Refining a minibinder against cyclic pyranopterin monophosphate synthase

Our target is cyclic pyranopterin monophosphate synthase from Bordetella pertussis.

Here is its sequence: MSTTPTLSHLDESGQIRMVDVGHKTDTDRVAIARGSVRMNATAYGLLTQPGQGKGEVLNTARVAAVLAAKRCAELIPLCHSLPLAFVGIDFELDEAAHSVHIRATCRTQYKTGVEMEAMTACSVAALTIYDMCKAADKGIVIEQIRLQYKAGGKSGEWRND

And here is the minibinder we start from: MKYDFSKFSEDDQEIIKEALKSFVKDNSGGSSSDEITITFDKNTIIVGPISDEELKSFFEIVIRVLDKLNQ

Computed backbone of the complex, before any changes:
Amino acid sequence: MSTTPTLSHLDESGQIRMVDVGHKTDTDRVAIARGSVRMNATAYGLLTQPGQGKGEVLNTARVAAVLAAKRCAELIPLCHSLPLAFVGIDFELDEAAHSVHIRATCRTQYKTGVEMEAMTACSVAALTIYDMCKAADKGIVIEQIRLQYKAGGKSGEWRND
Amino acid sequence: MKYDFSKFSEDDQEIIKEALKSFVKDNSGGSSSDEITITFDKNTIIVGPISDEELKSFFEIVIRVLDKLNQ
């Protein structure tokens, strides 16, 4: 039994292959991803205006993120398709940093984890916010897309922080 | 209040349901007894209290996005 880390999705000859999960049982799996979209004061002000930008931008990003989570295997070639039991997208508006902080939560009962679904949902939400605000700020930065938490499966619980 | 999404595929209706749950969570405390019932082809979901204007705006955005993706 090897404890040395290796690259994911490569066999011992270094060729790409998907992980075989046919013998695994379904278990409860959860993952939380986080990221941020930082912009200038003008774009942030437009984004946060009630009755104008706030609903349009955040709700479009919410729909895009849910779609991205459900279609993750179409975007990330070596991910397994899996049934999602839950997709949640939460936003936090940060006036001091002119930022939108994103938290994407995915749950399933399946043979593999959902960290890529959460990461993809977070990423697409961020890209959607970028796309809708870019006329006011071409210098928008998407920052720190990262896994925050996962639980379930063989790897057990893991938390970033 | 009643909204009808029967023109959308079953998969798109699931996207609408998940986005709606997240939207309601962000826009309410999730604790009120005031509930809005929304019916899809096979399922009914109950959402917490939310203004008619906010909910209407949310659905207009969702429908616009899905219509564009289905072109």

Every structure and outcome that follows is a computed prediction, and none has been tested in the laboratory.

We begin with A19Q+S22W in the binder's first helix, and the design is predicted to bind more weakly. Originally, A19 rests against the target's V63, while S22 hydrogen bonds to the target's R62 and the backbone of I89. The variant cannot be placed on the target with confidence. Perhaps the larger side chains lack room, though we cannot tell which matters. We keep the starting design.

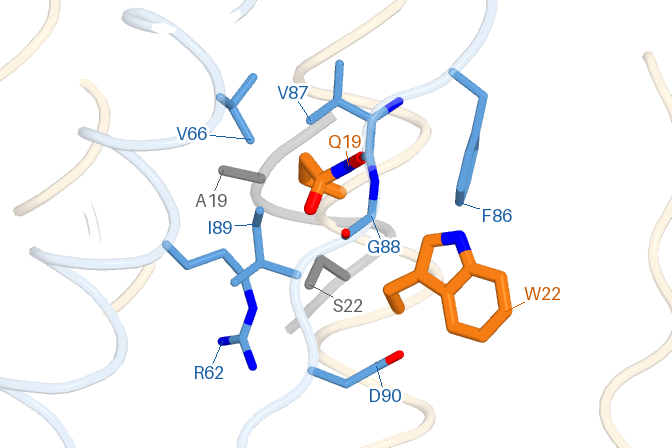
A19Q+S22W, with old side chains in gray, new ones in orange, and target residues including R62, V66 and I89 in blue. Dashes in these pictures mark polar contacts in a single prediction; a bond that most other predictions lack is treated as absent in the text.

Round two brings F5L+G48S+L69A, which leaves predicted binding about the same. The binder's F5 and G48 lie in loops with no lasting contact, and its L69 only grazes the target's L67. The variant's position on the target is uncertain, so there is little chemistry to read, and we do not adopt it.

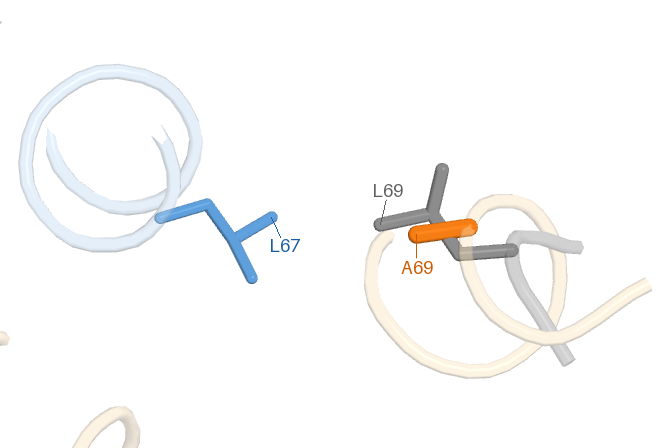
The binder's L69A beside the target's L67.

Next comes I61K, in the second helix, and the modelled interface deteriorates. The isoleucine lies against the target's G55, E56 and N59. You might expect a lysine to pair with E56, but no reliable arrangement emerges. A plausible reading is that this spot needs nonpolar packing more than a flexible, charged chain. I61 stays.

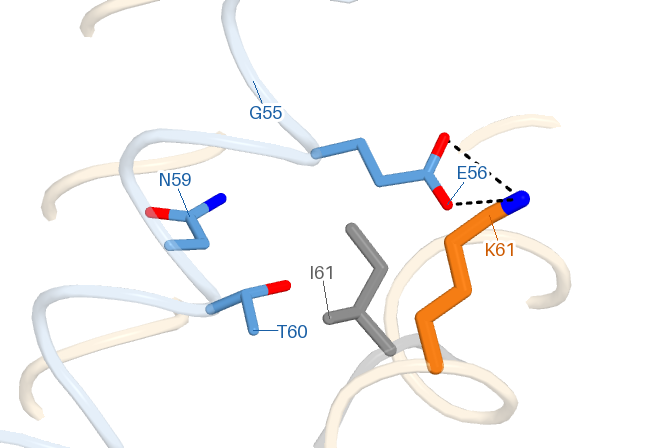
I61K with the target's G55, E56, N59 and T60.

With E18Q+P49G in round four, the binder is predicted to bind more tightly. Q18, in the first helix, keeps the glutamate's contact with the target's V66 and its hydrogen bond to the V87 backbone, and adds packing against F86. The binder's E14 also settles against the target's K70. A neutral side chain may suit this largely nonpolar patch better, although loop position 49 could contribute without touching the target. This becomes the best design so far.

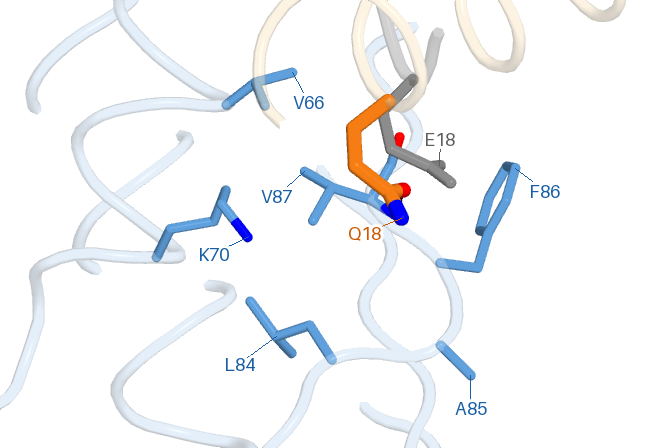
E18Q among the target's V66, F86, V87 and their neighbours.

On that background, E14D+I50V improves the modelled interface slightly. Where E14 merely leaned on the target's K70, the shorter D14 forms a salt bridge with it, as does the binder's D11. Loop position 50 stays out of contact, and the binder's S22 loses its hold on the target's R62. The new charge pairs may just outweigh that loss. We carry both substitutions forward.

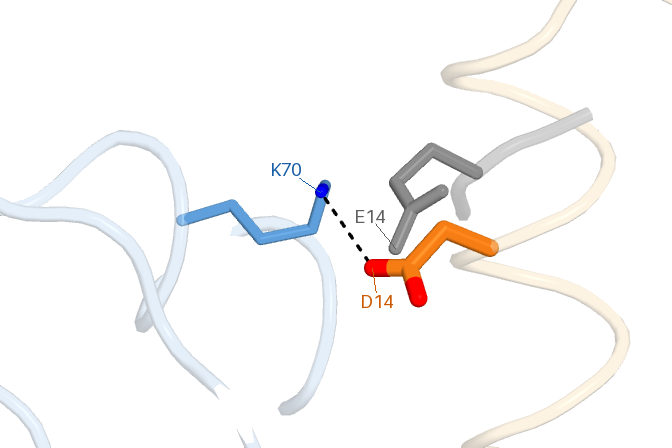
E14D next to the target's K70.

Round six tries I15V+S57N+V65I, and tighter binding is predicted. In the first helix, V15 retains the target's V66 and K70 and also reaches L67. In the second, I65 adds the target's T60 to its contact with V63, and position 57, previously clear of the target, now brushes G55, E56 and N59. The fit along the target's helix seems closer, but we cannot credit any one substitution. All three are kept.

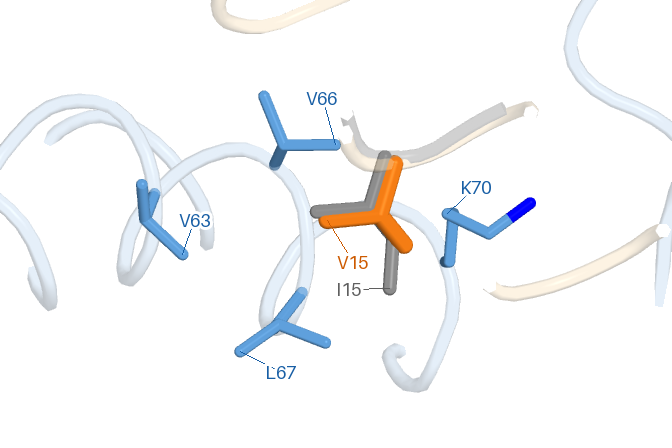
I15V facing the target's V63, V66, L67 and K70.

Now consider D26Q+I65V. This design is predicted to bind more weakly. D26, in the first helix, has a salt bridge to the target's R62 but sits near the like charge of D90. Q26 instead hydrogen bonds to R62 and the F91 backbone and lies against D90. Meanwhile, V65 only skims the target's T60 and V63, and the binder's Q18, A19 and K25 each lose packing. Those losses may explain the result, and we set the pair aside.

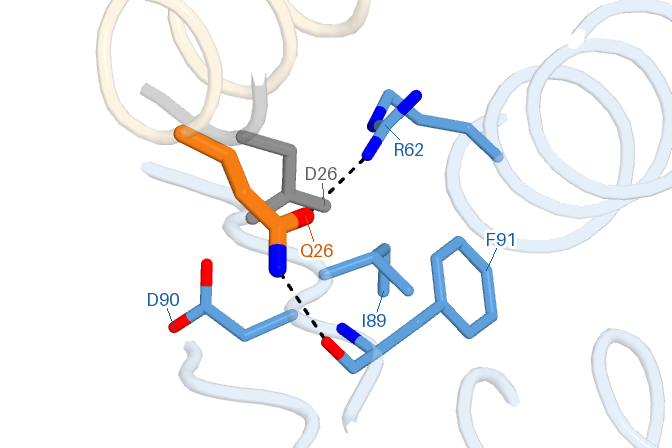
D26Q with the target's R62, I89, D90 and F91.

Round eight combines D26Q+T39I+L69A, and the modelled interface improves a little. Q26 again trades the salt bridge and nearby repulsion for hydrogen bonds. Position 39, on a binder strand, makes no steady contact, while A69, in the second helix, gives up the leucine's packing on the target's L67 and just reaches R71. So the same glutamine appears in both a loss and a gain, which suggests its companions matter. These three join the best design so far.

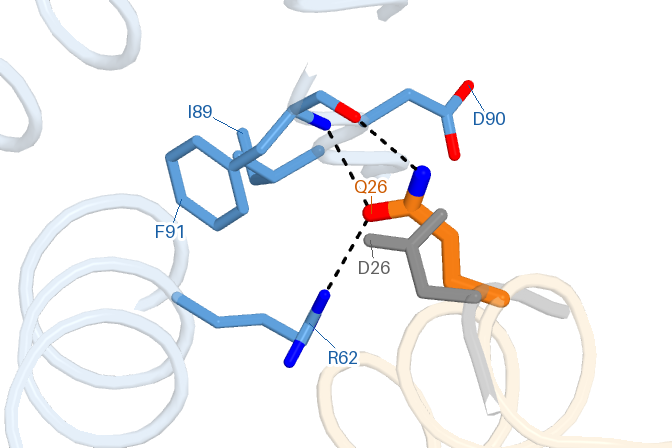
The D26Q substitution near target residues R62, D90 and F91.

Then we have E60K+I65V, predicted to bind slightly more tightly. Binder position 60 has no regular partner on the target before or after. V65 lets go of the target's T60 but this time stays packed against V63, and the binder's S22 regains its hydrogen bond to the target's R62. That bond may help, though the contacts offer no clear explanation. We keep both.

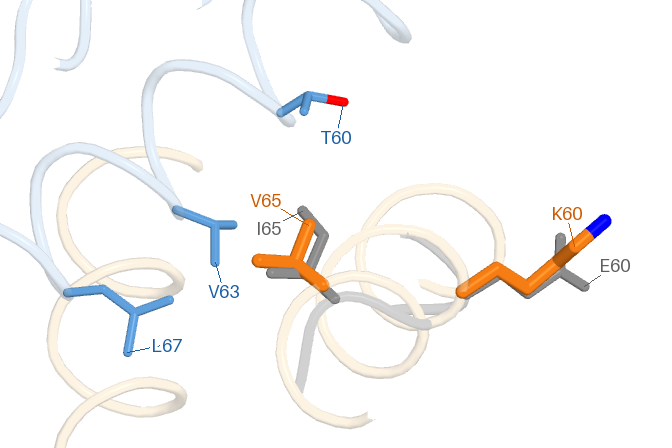
E60K+I65V, shown with the target's T60, V63 and L67.

In round ten, K7R+V65I makes the modelled interface deteriorate. Loop position 7 remains off the target. I65 picks up the target's T60 again, but the binder's V62 loses its contact with the target's V63. Extra bulk may unsettle a neighbour, yet isoleucine was part of an earlier gain, so any preference here seems to depend on context. Neither substitution is retained.

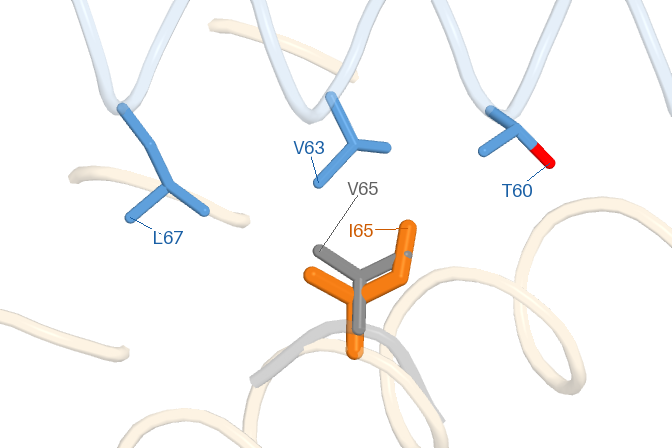
V65I opposite the target's T60, V63 and L67.

Round eleven is Q18F alone, and the design is predicted to bind more tightly. The glutamine touches the target's V66 and F86 and hydrogen bonds to the backbone of A85 and V87. Phenylalanine cannot make those bonds, but its ring spreads across V66, L84, A85, F86 and V87. Covering this nonpolar patch between the target's helix and strand appears to be worth more than the hydrogen bonds. F18 goes into the best design so far.

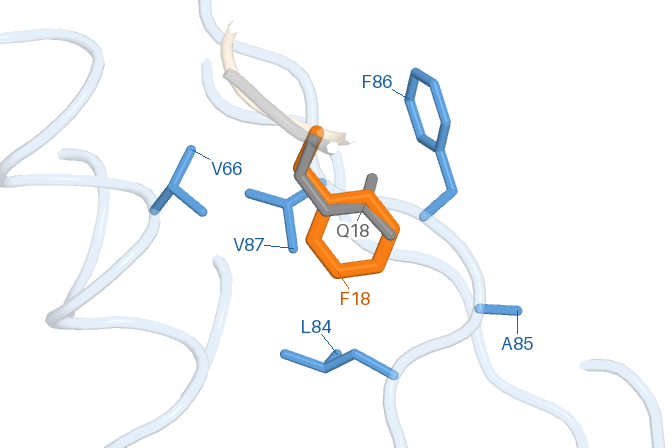
Q18F against the target's V66 and L84 through V87.

The next set is Y3F+F18Q+D34E, for which weaker binding is predicted. Binder positions 3 and 34 have no stable contacts in either form. Q18 recovers its backbone hydrogen bonds but gives up the ring's broad coverage, and the binder's S22 loses its bond to the target's R62. Three things change at once, but the result agrees with the previous round, and we stay with F18.

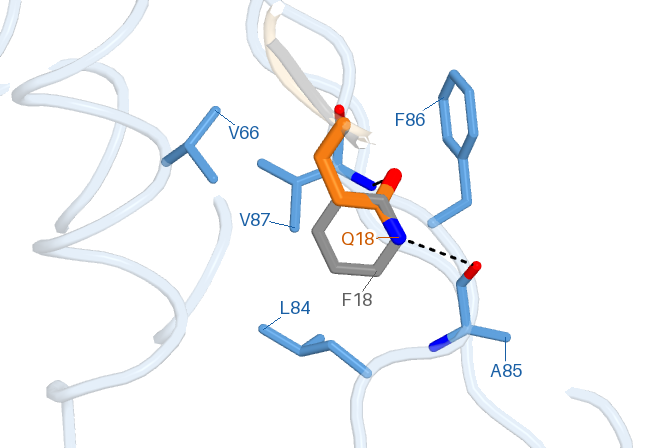
F18Q beside the target's V66, L84, A85, F86 and V87.

What about S22A? The modelled interface is essentially as good as before. Alanine still rests on the target's R62, but without a hydroxyl it cannot hydrogen bond to R62 or the I89 backbone. Those bonds apparently add little overall, perhaps because water can satisfy the same groups. With nothing gained, we keep the serine.

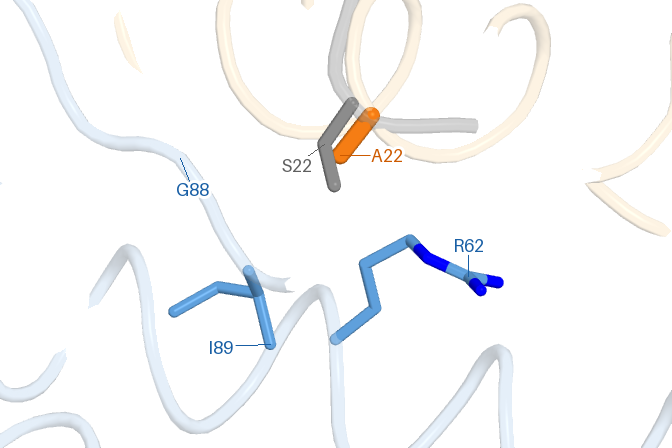
S22A with the target's R62, G88 and I89.

Round fourteen introduces Q26E+V62Y+A69M, and the binder is predicted to bind far more weakly. E26 forms a salt bridge with the target's R62 but loses the glutamine's contacts with D90 and the F91 backbone. Y62 still meets the target's V63, and M69 packs against the target's L67. A negative charge near D90 may be costly, and tyrosine may be too bulky, but the contacts alone do not account for so large a drop. We discard all three.

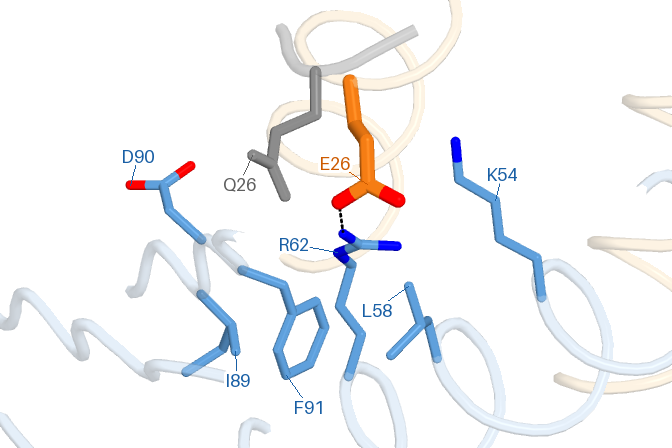
Q26E among target residues including R62, D90 and F91.

With Q26D on its own, the modelled interface deteriorates slightly. Aspartate restores the salt bridge to the target's R62, but loses the bond to the F91 backbone and puts a like charge beside D90. Farther off, the binder's R64 loses its salt bridge to the target's E56. This clean comparison suggests that a neutral amide is a little better suited to a site flanked by both charges. Q26 remains.

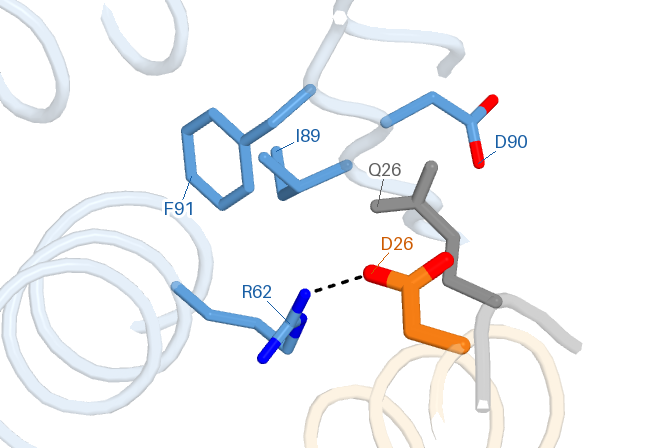
Q26D alongside the target's R62, I89, D90 and F91.

Round sixteen is A19W+A69W, and predicted binding is much weaker. Both alanines touch the target only lightly, A19 at R62, V63 and V66, and A69 at L67 and R71. With the tryptophans, no dependable binding arrangement is found. Light contact need not mean spare room. Both rounds that enlarge position 19 have fared poorly, which hints at crowding, although neither changes it alone. We keep the alanines.

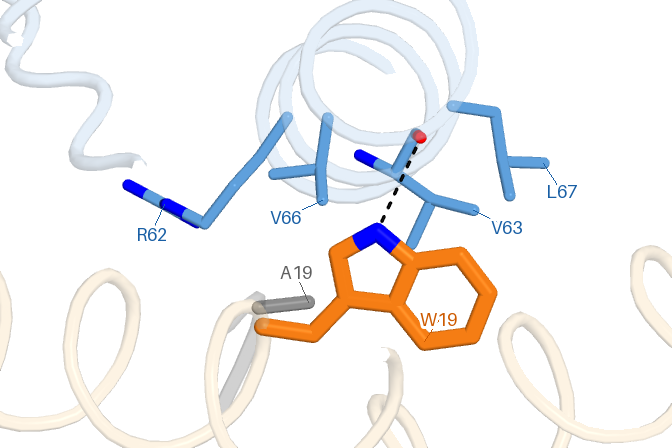
A19W facing the target's R62, V63, V66 and L67.

We turn to Q26W+V65I, which is predicted to bind about as tightly as the best design so far. W26 exchanges the glutamine's hydrogen bonds for packing against the target's K54, L58, F91 and L93, and I65 reaches T60 once more. However, the binder's S22, V62 and R64 each lose an interaction. Gains and losses may simply cancel, and the pair is not taken up.

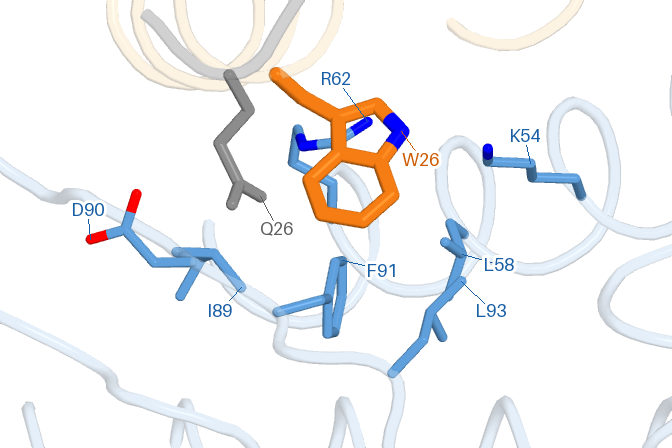
Q26W with target residues including K54, L58, F91 and L93.

In round eighteen, the substitutions are K25R+Q26Y+F58H, and the modelled interface deteriorates. K25 has a salt bridge to the target's D90, albeit near the positive R103, whereas R25 lies against F86 instead. Y26 packs with the target's L58 and F91 but drops the glutamine's hydrogen bonds. In the second helix, H58 only grazes the target's N59, where F58 was well seated, and the binder's R64 loses its salt bridge. Any of these could contribute, and we leave the set behind.

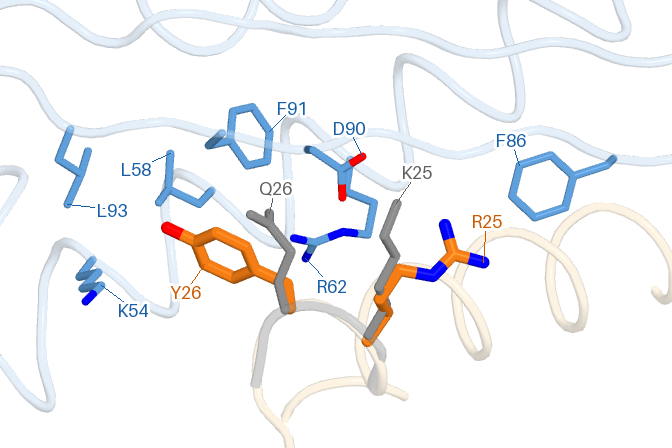
K25R+Q26Y near the target's L58, F86, D90 and F91.

The best design overall is therefore the one from round eleven. It carries E14D+I15V+E18F+D26Q+T39I+P49G+I50V+S57N+E60K+L69A, has a confidently modelled interface, and is predicted to bind far more tightly than the starting design.

Here is its sequence: MKYDFSKFSEDDQDVIKFALKSFVKQNSGGSSSDEITIIFDKNTIIVGGVSDEELKNFFKIVIRVLDKANQ

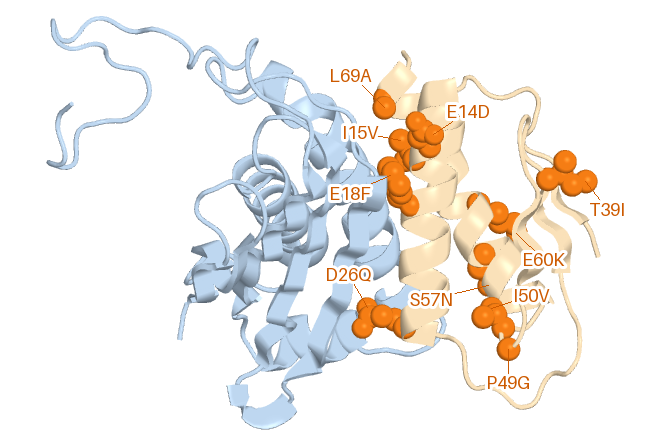
The whole final complex, with the target in pale blue, the binder in pale orange, and side chains that differ from the start as orange spheres.

So what does this target want from a binder? Along the first helix, the predictions most clearly favor phenylalanine at position 18, covering the target's V66 and L84 through V87. They mildly prefer neutral glutamine to aspartate at 26, between the target's R62 and D90. The favored design also has an acid at 14 for the target's K70, a compact nonpolar residue at 15 for V66 and L67, and lysine at 25 for D90. At 22, serine and alanine serve about equally.

Along the second helix, the predictions favor keeping nonpolar side chains at 58, 61, 62 and 65 against the target's helix from E56 to V63, with the binder's F23 joining in at N59 and its R64 pairing with E56. They argue against lysine at 61 and an acid at 26. More tentatively, since these changes came in groups, they discourage bulky residues at 19, 22, 62 and 69, and histidine in place of F58.